A lone tyrosine marks this site on the lysozyme inhibitor LprI-like N-terminal domain-containing protein from an unclassified Lysobacter. It sits among leucines and a valine, on a mostly helical surface that also carries several charged side chains.

Target sequence: MKLEPIWLLGLLLIAGRASAETAQAPTDQDVLRACAKEAHGSADPIGHNMRCLREARERIQRQLDDTYYRLNRNLPPAQREKLVASQVAWSRYYDAQTELTMARLQDMDSVTEYLRIRMMSFRLDELNAQNLITQLGSEGRK

Starting 80-residue minibinder: MSYKEKAIEYTEKIVRLIRENGVKTKEAKQFLDLLFFFNELLEGDPDDDEEELEELFEIFMSISKKLEKRVEELIREQRQ

A model of the two together, with the target as the first chain:
């Protein structure tokens, strides 16, 4: 079968990163650069960067969960079922991709966390775009 | 040459130093992990300005020079 259909979609959605700017949230690159700068000033740059990246990943996980919850709560039941299916599929992709990365990059935890943060950031952008659609549809029903 | 290309060249120098001298410690792997992380950061976004990339590159160089020195120490420790 074809080599790249999932990657093509991923590339298109990465290019749409700007949608997160409506809340003035830091980009994934802003967060990653902050970790690098903090590590530079640290007595233990490797350890500091690793802790900073893990904390960043945990924060974006909470943002993702919160965004999903708000979207889920605001959708009609039939659309909610499709959102649930979408999130399950994404979670399976995320876990599988993480396992692949860890198998190929043993002991390169910083690179692995970087890649995980990018996947979550991309998904957060997708969910934020869905919330905007919901807001516009809600206003248009009147 | 882009900052990412310069960083890759320097990282490859350190990789060769590690490989050619048979350094296989967990510490050396952690060094490479951090350097590769910086290589990914120096890819940048289309909207990044040159000053921001230059700052990141200066940070990369500062850390890389310390790590190279540490690799040289590990090599000396091996020979004893």
């Amino acid at each position: 079968m074809k080599l790249e259909p999932i990657w093509l979609l991923g590339l298109l959605l990465i290019a749409g990163r700007a949608s997160a700017e409506t809340a003035q949230a830091p980009t994934d690159q802003d967060v990653l650069r902050a970790c690098a700068k903090e590590a530079h000033g640290s007595a233990d740059p490797i350890g500091h960067n690793m802790r900073c990246l893990r904390e960043a990943r945990e924060r974006i996980q909470r943002q993702l969960d919160d965004t999903y919850y708000r979207l889920n709560r605001n959708l009609p039941p039939a659309q909610r079922e499709k959102l649930v299916a979408s999130q399950v599929a994404w979670s399976r992709y995320y876990d599988a991709q993480t396992e692949l990365t860890m198998a190929r990059l043993q002991d390169m935890d910083s690179v692995t966390e970087y890649l995980r943060i990018r996947m979550m950031s991309f998904r957060l952008d997708e969910l934020n775009a869905q919330n905007l659609i919901t807001q516009l549809g809600s206003e248009g029903r009147k | 040459m882009s900052y990412k290309e310069k960083a890759i060249e320097y990282t490859e120098k350190i990789v060769r130093l590690i490989r050619e001298n048979g350094v296989k410690t967990k510490e050396a792997k952690q060094f490479l992990d951090l350097l590769f992380f910086f290589n990914e950061l120096l890819e940048g976004d289309p909207d990044d300005d040159e000053e921001e990339l230059e700052e990141l590159f200066e940070i990369f160089m500062s850390i890389s020079k310390k790590l190279e020195k540490r690799v040289e120490e590990l090599i000396r420790e091996q020979r004893q």

The binder met this site with helices 2 and 3, and each mutant was built on the best design so far. All structures and binding changes here were computed, not measured.

## Mutant 1: F37L/D45S

The binder bearing F37L/D45S was predicted to stick far better than the starting design. On helix 2, F37 had touched target L32, N49, L53, S110 and Y114. Leucine traded N49 and L53 for V111, and binder E40 gained a salt bridge to target R118. Loop residue 45 went from grazing target Q29 to no lasting contact. A better fit at 37 seems the likelier cause, though neither mutation was tested alone. Both were carried forward.

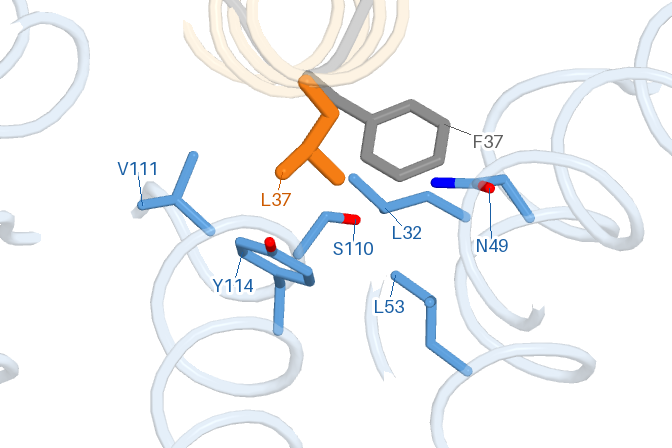
F37L among target L32, N49, L53, S110, V111 and Y114, with the old side chain overlaid in gray, the new one orange and the target blue. Only one of the repeated predictions is pictured each time, with dashes for its possible hydrogen bonds; the text counts only contacts that most of the models share.

## Mutant 2: N39Y/L41E

With N39Y/L41E, modelled binding was far weaker, and no reliable pose emerged. Binder N39 had made no steady contact, whereas L41 had rested against target L32 and R33. Putting a carboxylate beside that target leucine was plausibly costly, but the tyrosine may have contributed. The pair was dropped.

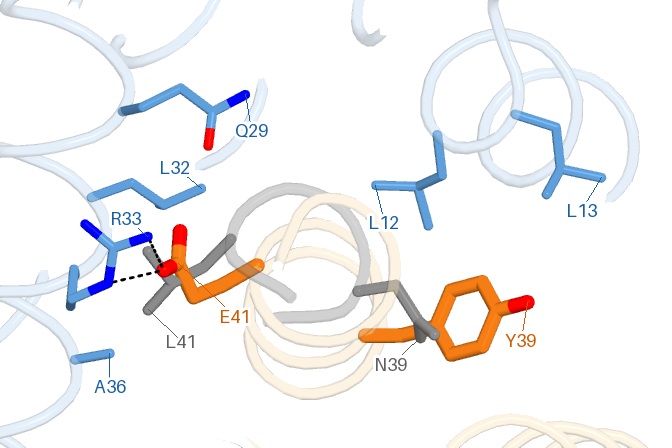
L41E and N39Y, shown with target Q29, L32, R33 and A36.

## Mutant 3: L37W/E55Y

L37W/E55Y made the binder far less sticky in the prediction and was discarded. Again there was no trustworthy pose to inspect. Tryptophan may have been too bulky for the space between target L32 and Y114, while tyrosine on helix 3 could not reproduce the salt bridge from E55 to target K37.

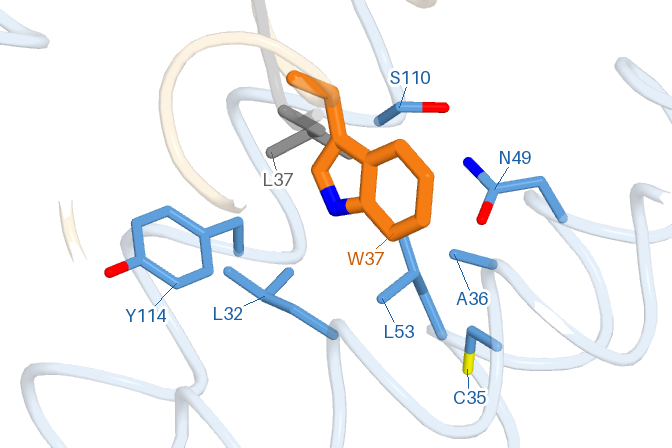
L37W with target L32, A36, N49, L53, S110 and Y114.

## Mutant 4: E40K

Relative to the best design so far, E40K left the computed association about the same. Lysine lay against target L32 and Y114 as glutamate had, but the salt bridge to target R118 became a meeting of like charges. That bridge was apparently worth little, or a new contact between binder K26 and target D107 compensated. E40 stayed.

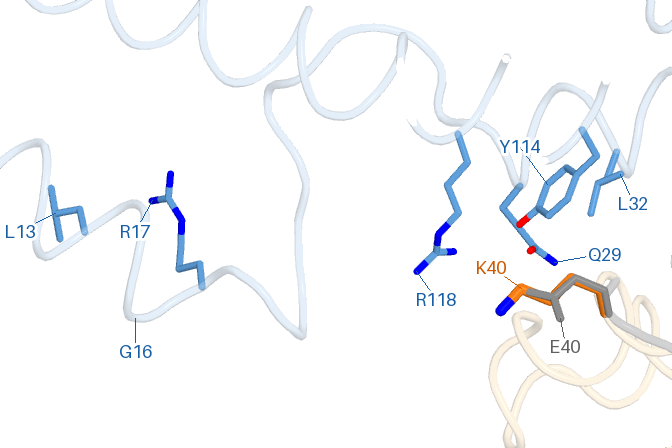
E40K beside target L32, Y114 and R118.

## Mutant 5: F31A/E43L

F31A/E43L roughly matched the best design so far in predicted binding and was not kept. Alanine gave up most of the ring's contact with target I46, and position 43 had no steady partner either way. This suggests the aromatic ring at 31 was dispensable.

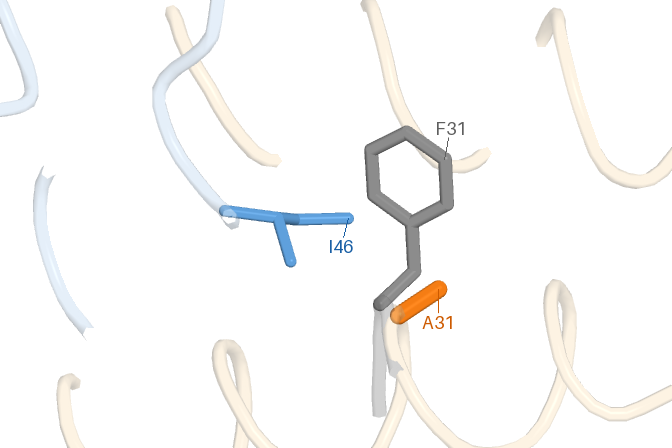
F31A next to target I46.

## Mutant 6: D33N/L41V

With D33N/L41V, the binder was expected to bind less tightly. D33 had hydrogen-bonded to the target backbone at D109, S110 and V111, and to the S110 side chain, but asparagine only leaned on V111. Valine at 41 still reached target L32 and R33. Asparagine may have occupied space without hydrogen bonds to pay for it, or the shorter valine may have packed less well. Neither was retained.

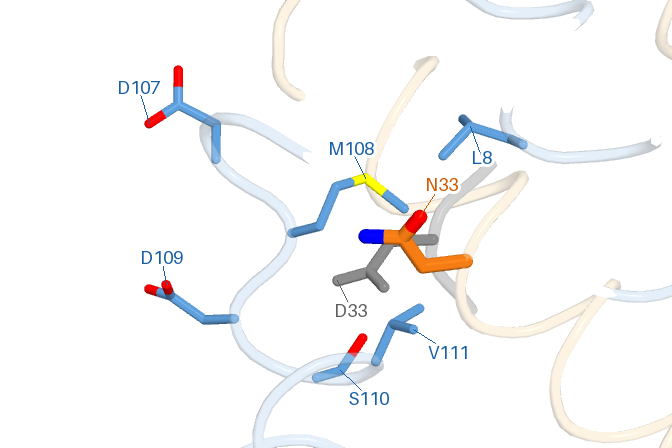
D33N beside the target stretch from D107 to V111.

## Mutant 7: D33G

The D33G binder was predicted to stick better than the best design so far, and replaced it. Glycine lost the aspartate's hydrogen bonds and only brushed target M108, S110 and V111. Around it, binder K26, L32 and F36 gained contacts with target D107, M108 and V111 respectively, although F36 left M108 and binder E40 lost some packing. Burying a polar group costs hydration, so removing it may have let helix 2 settle more comfortably here.

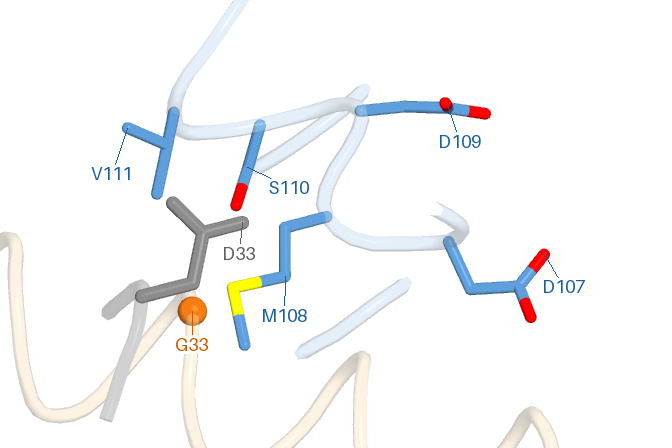
D33G facing target D107, M108, D109, S110 and V111.

## Mutant 8: S45T

Bearing S45T, the binder bound with essentially unchanged modelled strength. Serine and threonine both just skimmed target Q29 from the loop, leaving the extra methyl little to do. Contacts shifted elsewhere without a net benefit, and S45 remained.

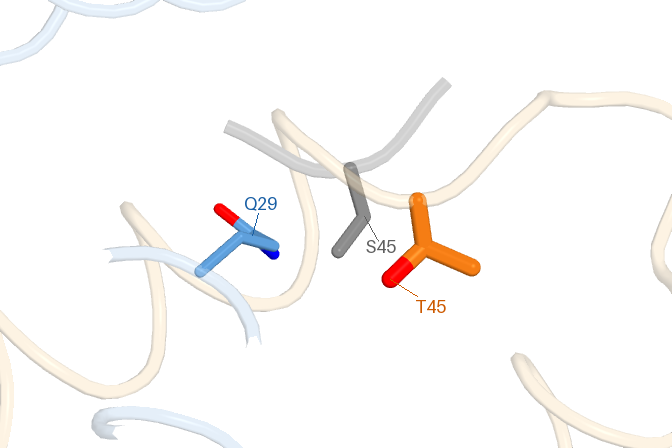
S45T near target Q29.

## Mutant 9: F31I/E40K

F31I/E40K rendered the binder stickier in the prediction, and both mutations were carried forward. Isoleucine touched target I46 more lightly than phenylalanine had. E40 had been only loosely engaged since D33G, and lysine restored packing against target L32 and Y114 despite the nearby positive R118. Its long aliphatic stem may explain the gain, but E40K alone had been neutral with D33 present, so the credit cannot be assigned.

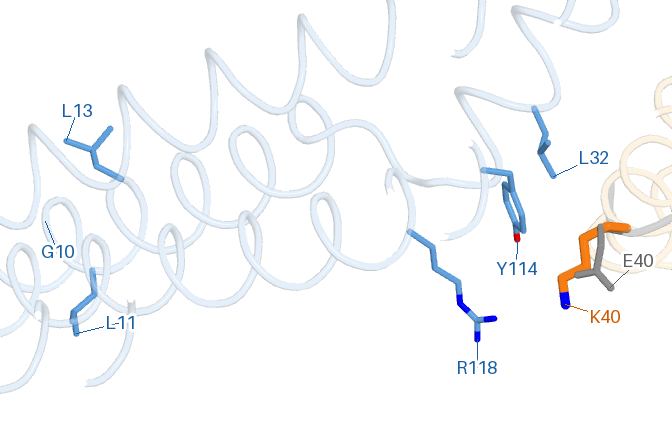
E40K with target L13, L32, Y114 and R118.

## Mutant 10: E55D

E55D did not appreciably alter the computed association and was set aside. The shorter aspartate lost the salt bridge to target K37 and found no other partner. Salt bridges exposed to water often contribute little, which could apply here.

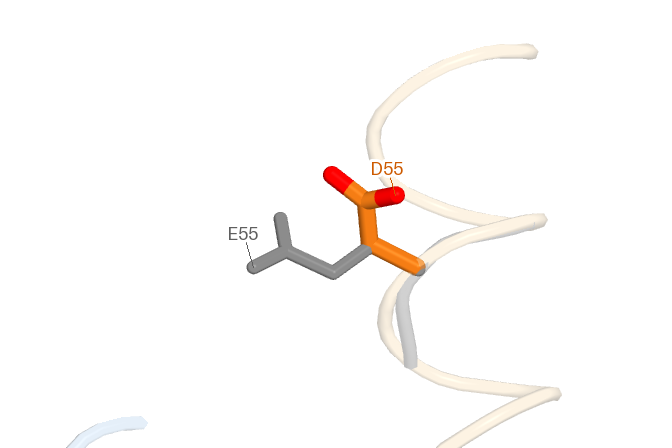
E55D with the old binder laid onto the new pose and no target residue close enough to draw.

## Mutant 11: L37M

L37M underperformed the best design so far in predicted binding, so leucine stayed. Methionine kept target L32, S110 and Y114 but touched L53 instead of V111, much as the starting phenylalanine had. This single mutation suggests that the pocket prefers leucine's compact, branched shape to a longer hydrophobic side chain.

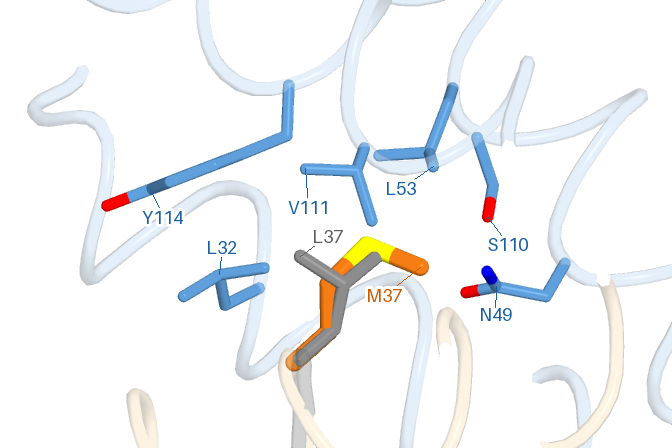
L37M among target L32, L53, S110, V111 and Y114.

## Mutant 12: L34I/E55Y

With L34I/E55Y, looser binding was expected, and the pair was rejected. L34 had spanned target P45, I46 and N49, while isoleucine reached only I46. Tyrosine at 55 replaced the salt bridge to target K37 with packing. Since losing that bridge had been tolerated in E55D, I suspect the beta-branched isoleucine, though tyrosine's bulk is not excluded.

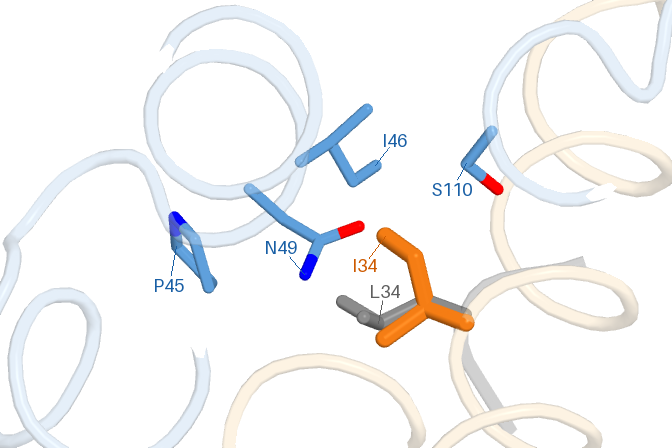
L34I beside target P45, I46, N49 and S110.

## Mutant 13: Q30R/L56G

The binder carrying Q30R/L56G was predicted to stick worse and was not kept. The contacts hardly explain why: arginine met target I46 as glutamine had, and glycine lost only a faint touch on target R33. Glycine may have destabilized helix 3.

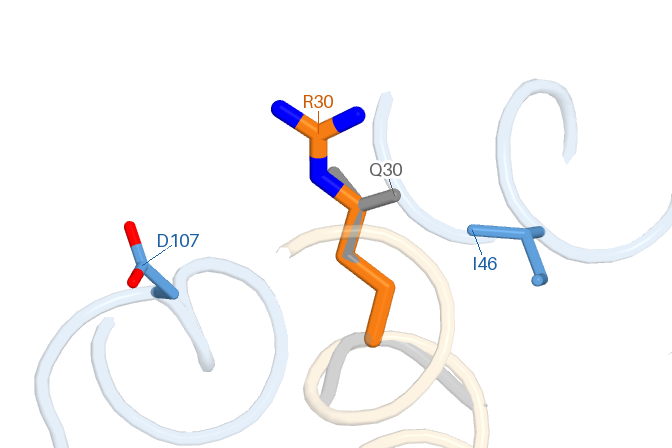
Q30R with target I46 and D107.

## Mutant 14: L37D/E52Y

Bearing L37D/E52Y, the binder bound far less strongly in the model. The pose shifted, and aspartate hydrogen-bonded to target S110 while abandoning L32, V111 and Y114. Tyrosine at 52 lay against target R33 in place of a salt bridge. A charge in the hydrophobic pocket was probably the larger problem. Both mutations were dropped.

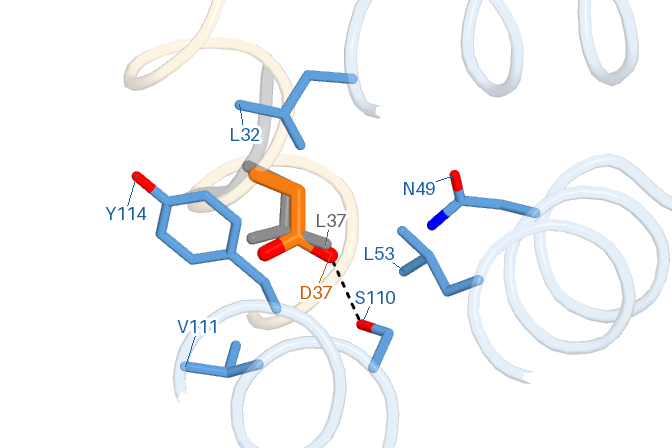
L37D with target L32, S110, V111 and Y114.

## Mutant 15: K29G/F38L

K29G/F38L left predicted stickiness about where it was. Glycine gave up the salt bridge to target D107, and leucine only grazed target A36, where the ring had packed. A new backbone hydrogen bond between binder Q30 and target D107 may have offset those losses. The pair was not adopted.

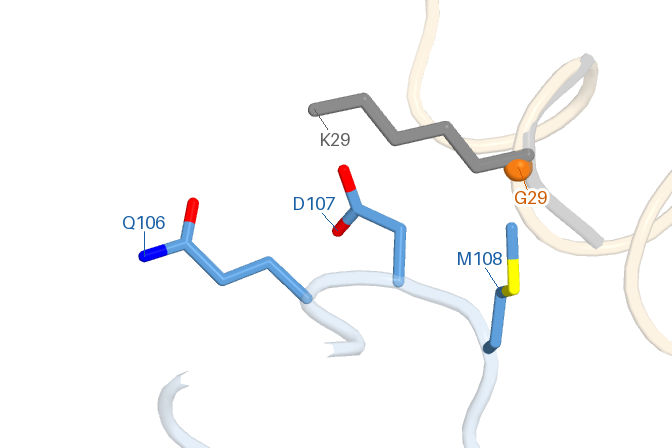
K29G beside target Q106, D107 and M108.

## Mutant 16: E52D

Compared with the best design so far, E52D made no real difference to the computed association. Aspartate preserved the salt bridge from helix 3 to target R33, suggesting that either acid could reach the flexible arginine. E52 was retained.

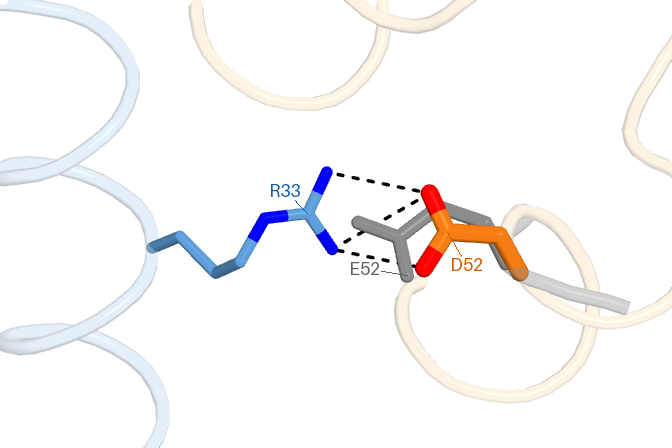
E52D next to target R33.

## Mutant 17: L34N

L34N came out about level in predicted binding and was not carried forward. Asparagine lost the contact with target P45, kept I46, and hydrogen-bonded to N49 and S110. This partly polar patch seemed to accept hydrogen bonds in exchange for hydrophobic packing.

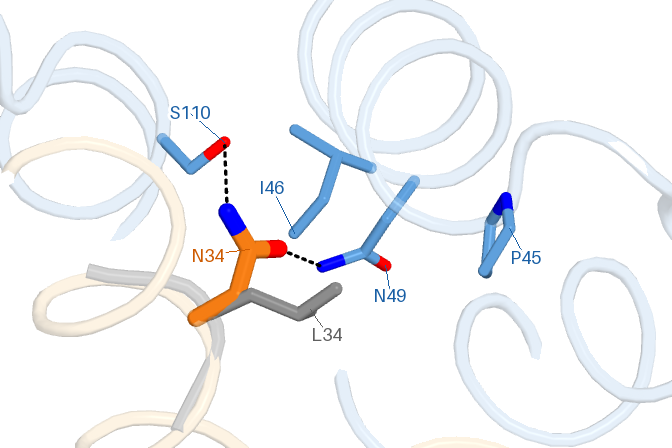
L34N among target P45, I46, N49 and S110.

## Mutant 18: K26N/L34H

With K26N/L34H, the binder was expected to bind about as tightly. Position 26 stayed against target D107. Histidine lost target P45 but touched I46, N49, M50 and S110, hydrogen-bonding to N49 and the I46 backbone. The added contacts may only have repaid the cost of burying a polar ring. Neither mutation was kept.

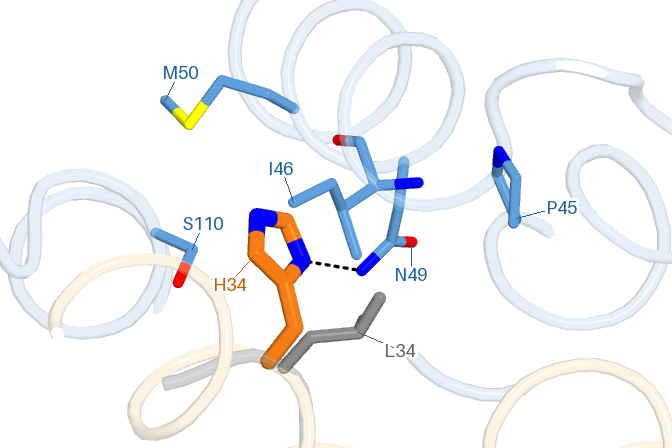
L34H among target P45, I46, N49, M50 and S110.

## Mutant 19: L41K/S62G

The L41K/S62G binder was predicted to stick worse than the best design so far and was discarded. Like leucine, lysine contacted target Q29, L32 and R33, while position 62 only skimmed target H40 before and after. A positive charge near target L32 and R33 may have been unfavorable, or glycine may have loosened helix 3.

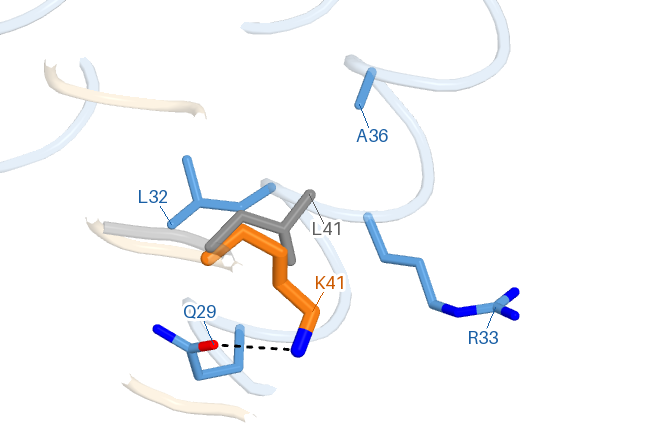
L41K beside target Q29, L32, R33 and A36.

## The overall best design

Mutant 9 ranked highest, carrying F31I/D33G/L37 in place of F37, along with E40K/D45S. Its predicted binding was far better than the start's, and its interface was modelled with confidence.

Final sequence: MSYKEKAIEYTEKIVRLIRENGVKTKEAKQILGLLFLFNKLLEGSPDDDEEELEELFEIFMSISKKLEKRVEELIREQRQ

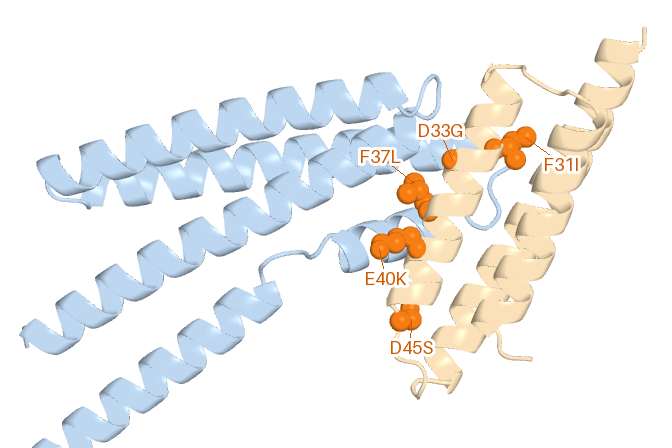
The final complex, with the target pale blue, the binder pale orange and side chains that differ from the start as orange spheres.

## What this target wants

The predictions favor an interface carried by binder helix 2, with leucine at 37 against target L32, S110, V111 and Y114. They also favor glycine at 33, facing target M108 to V111, and leucine at 41 against target L32 and R33, although 41 was only ever changed alongside another position. Isoleucine at 31 and lysine at 40 were favored as a pair.

The surrounding positions were more permissive. Binder position 34 accepted leucine, asparagine or histidine beside target I46 and N49. On helix 3, either acid at 52 paired with target R33, and the salt bridge from 55 was dispensable. Binder I59 and I63 covered target H40 but were never varied.

The predictions argue against methionine at 37 and, on the less direct evidence of double mutants, against aromatic or acidic residues there, either charge at 41, and glycine within helix 3.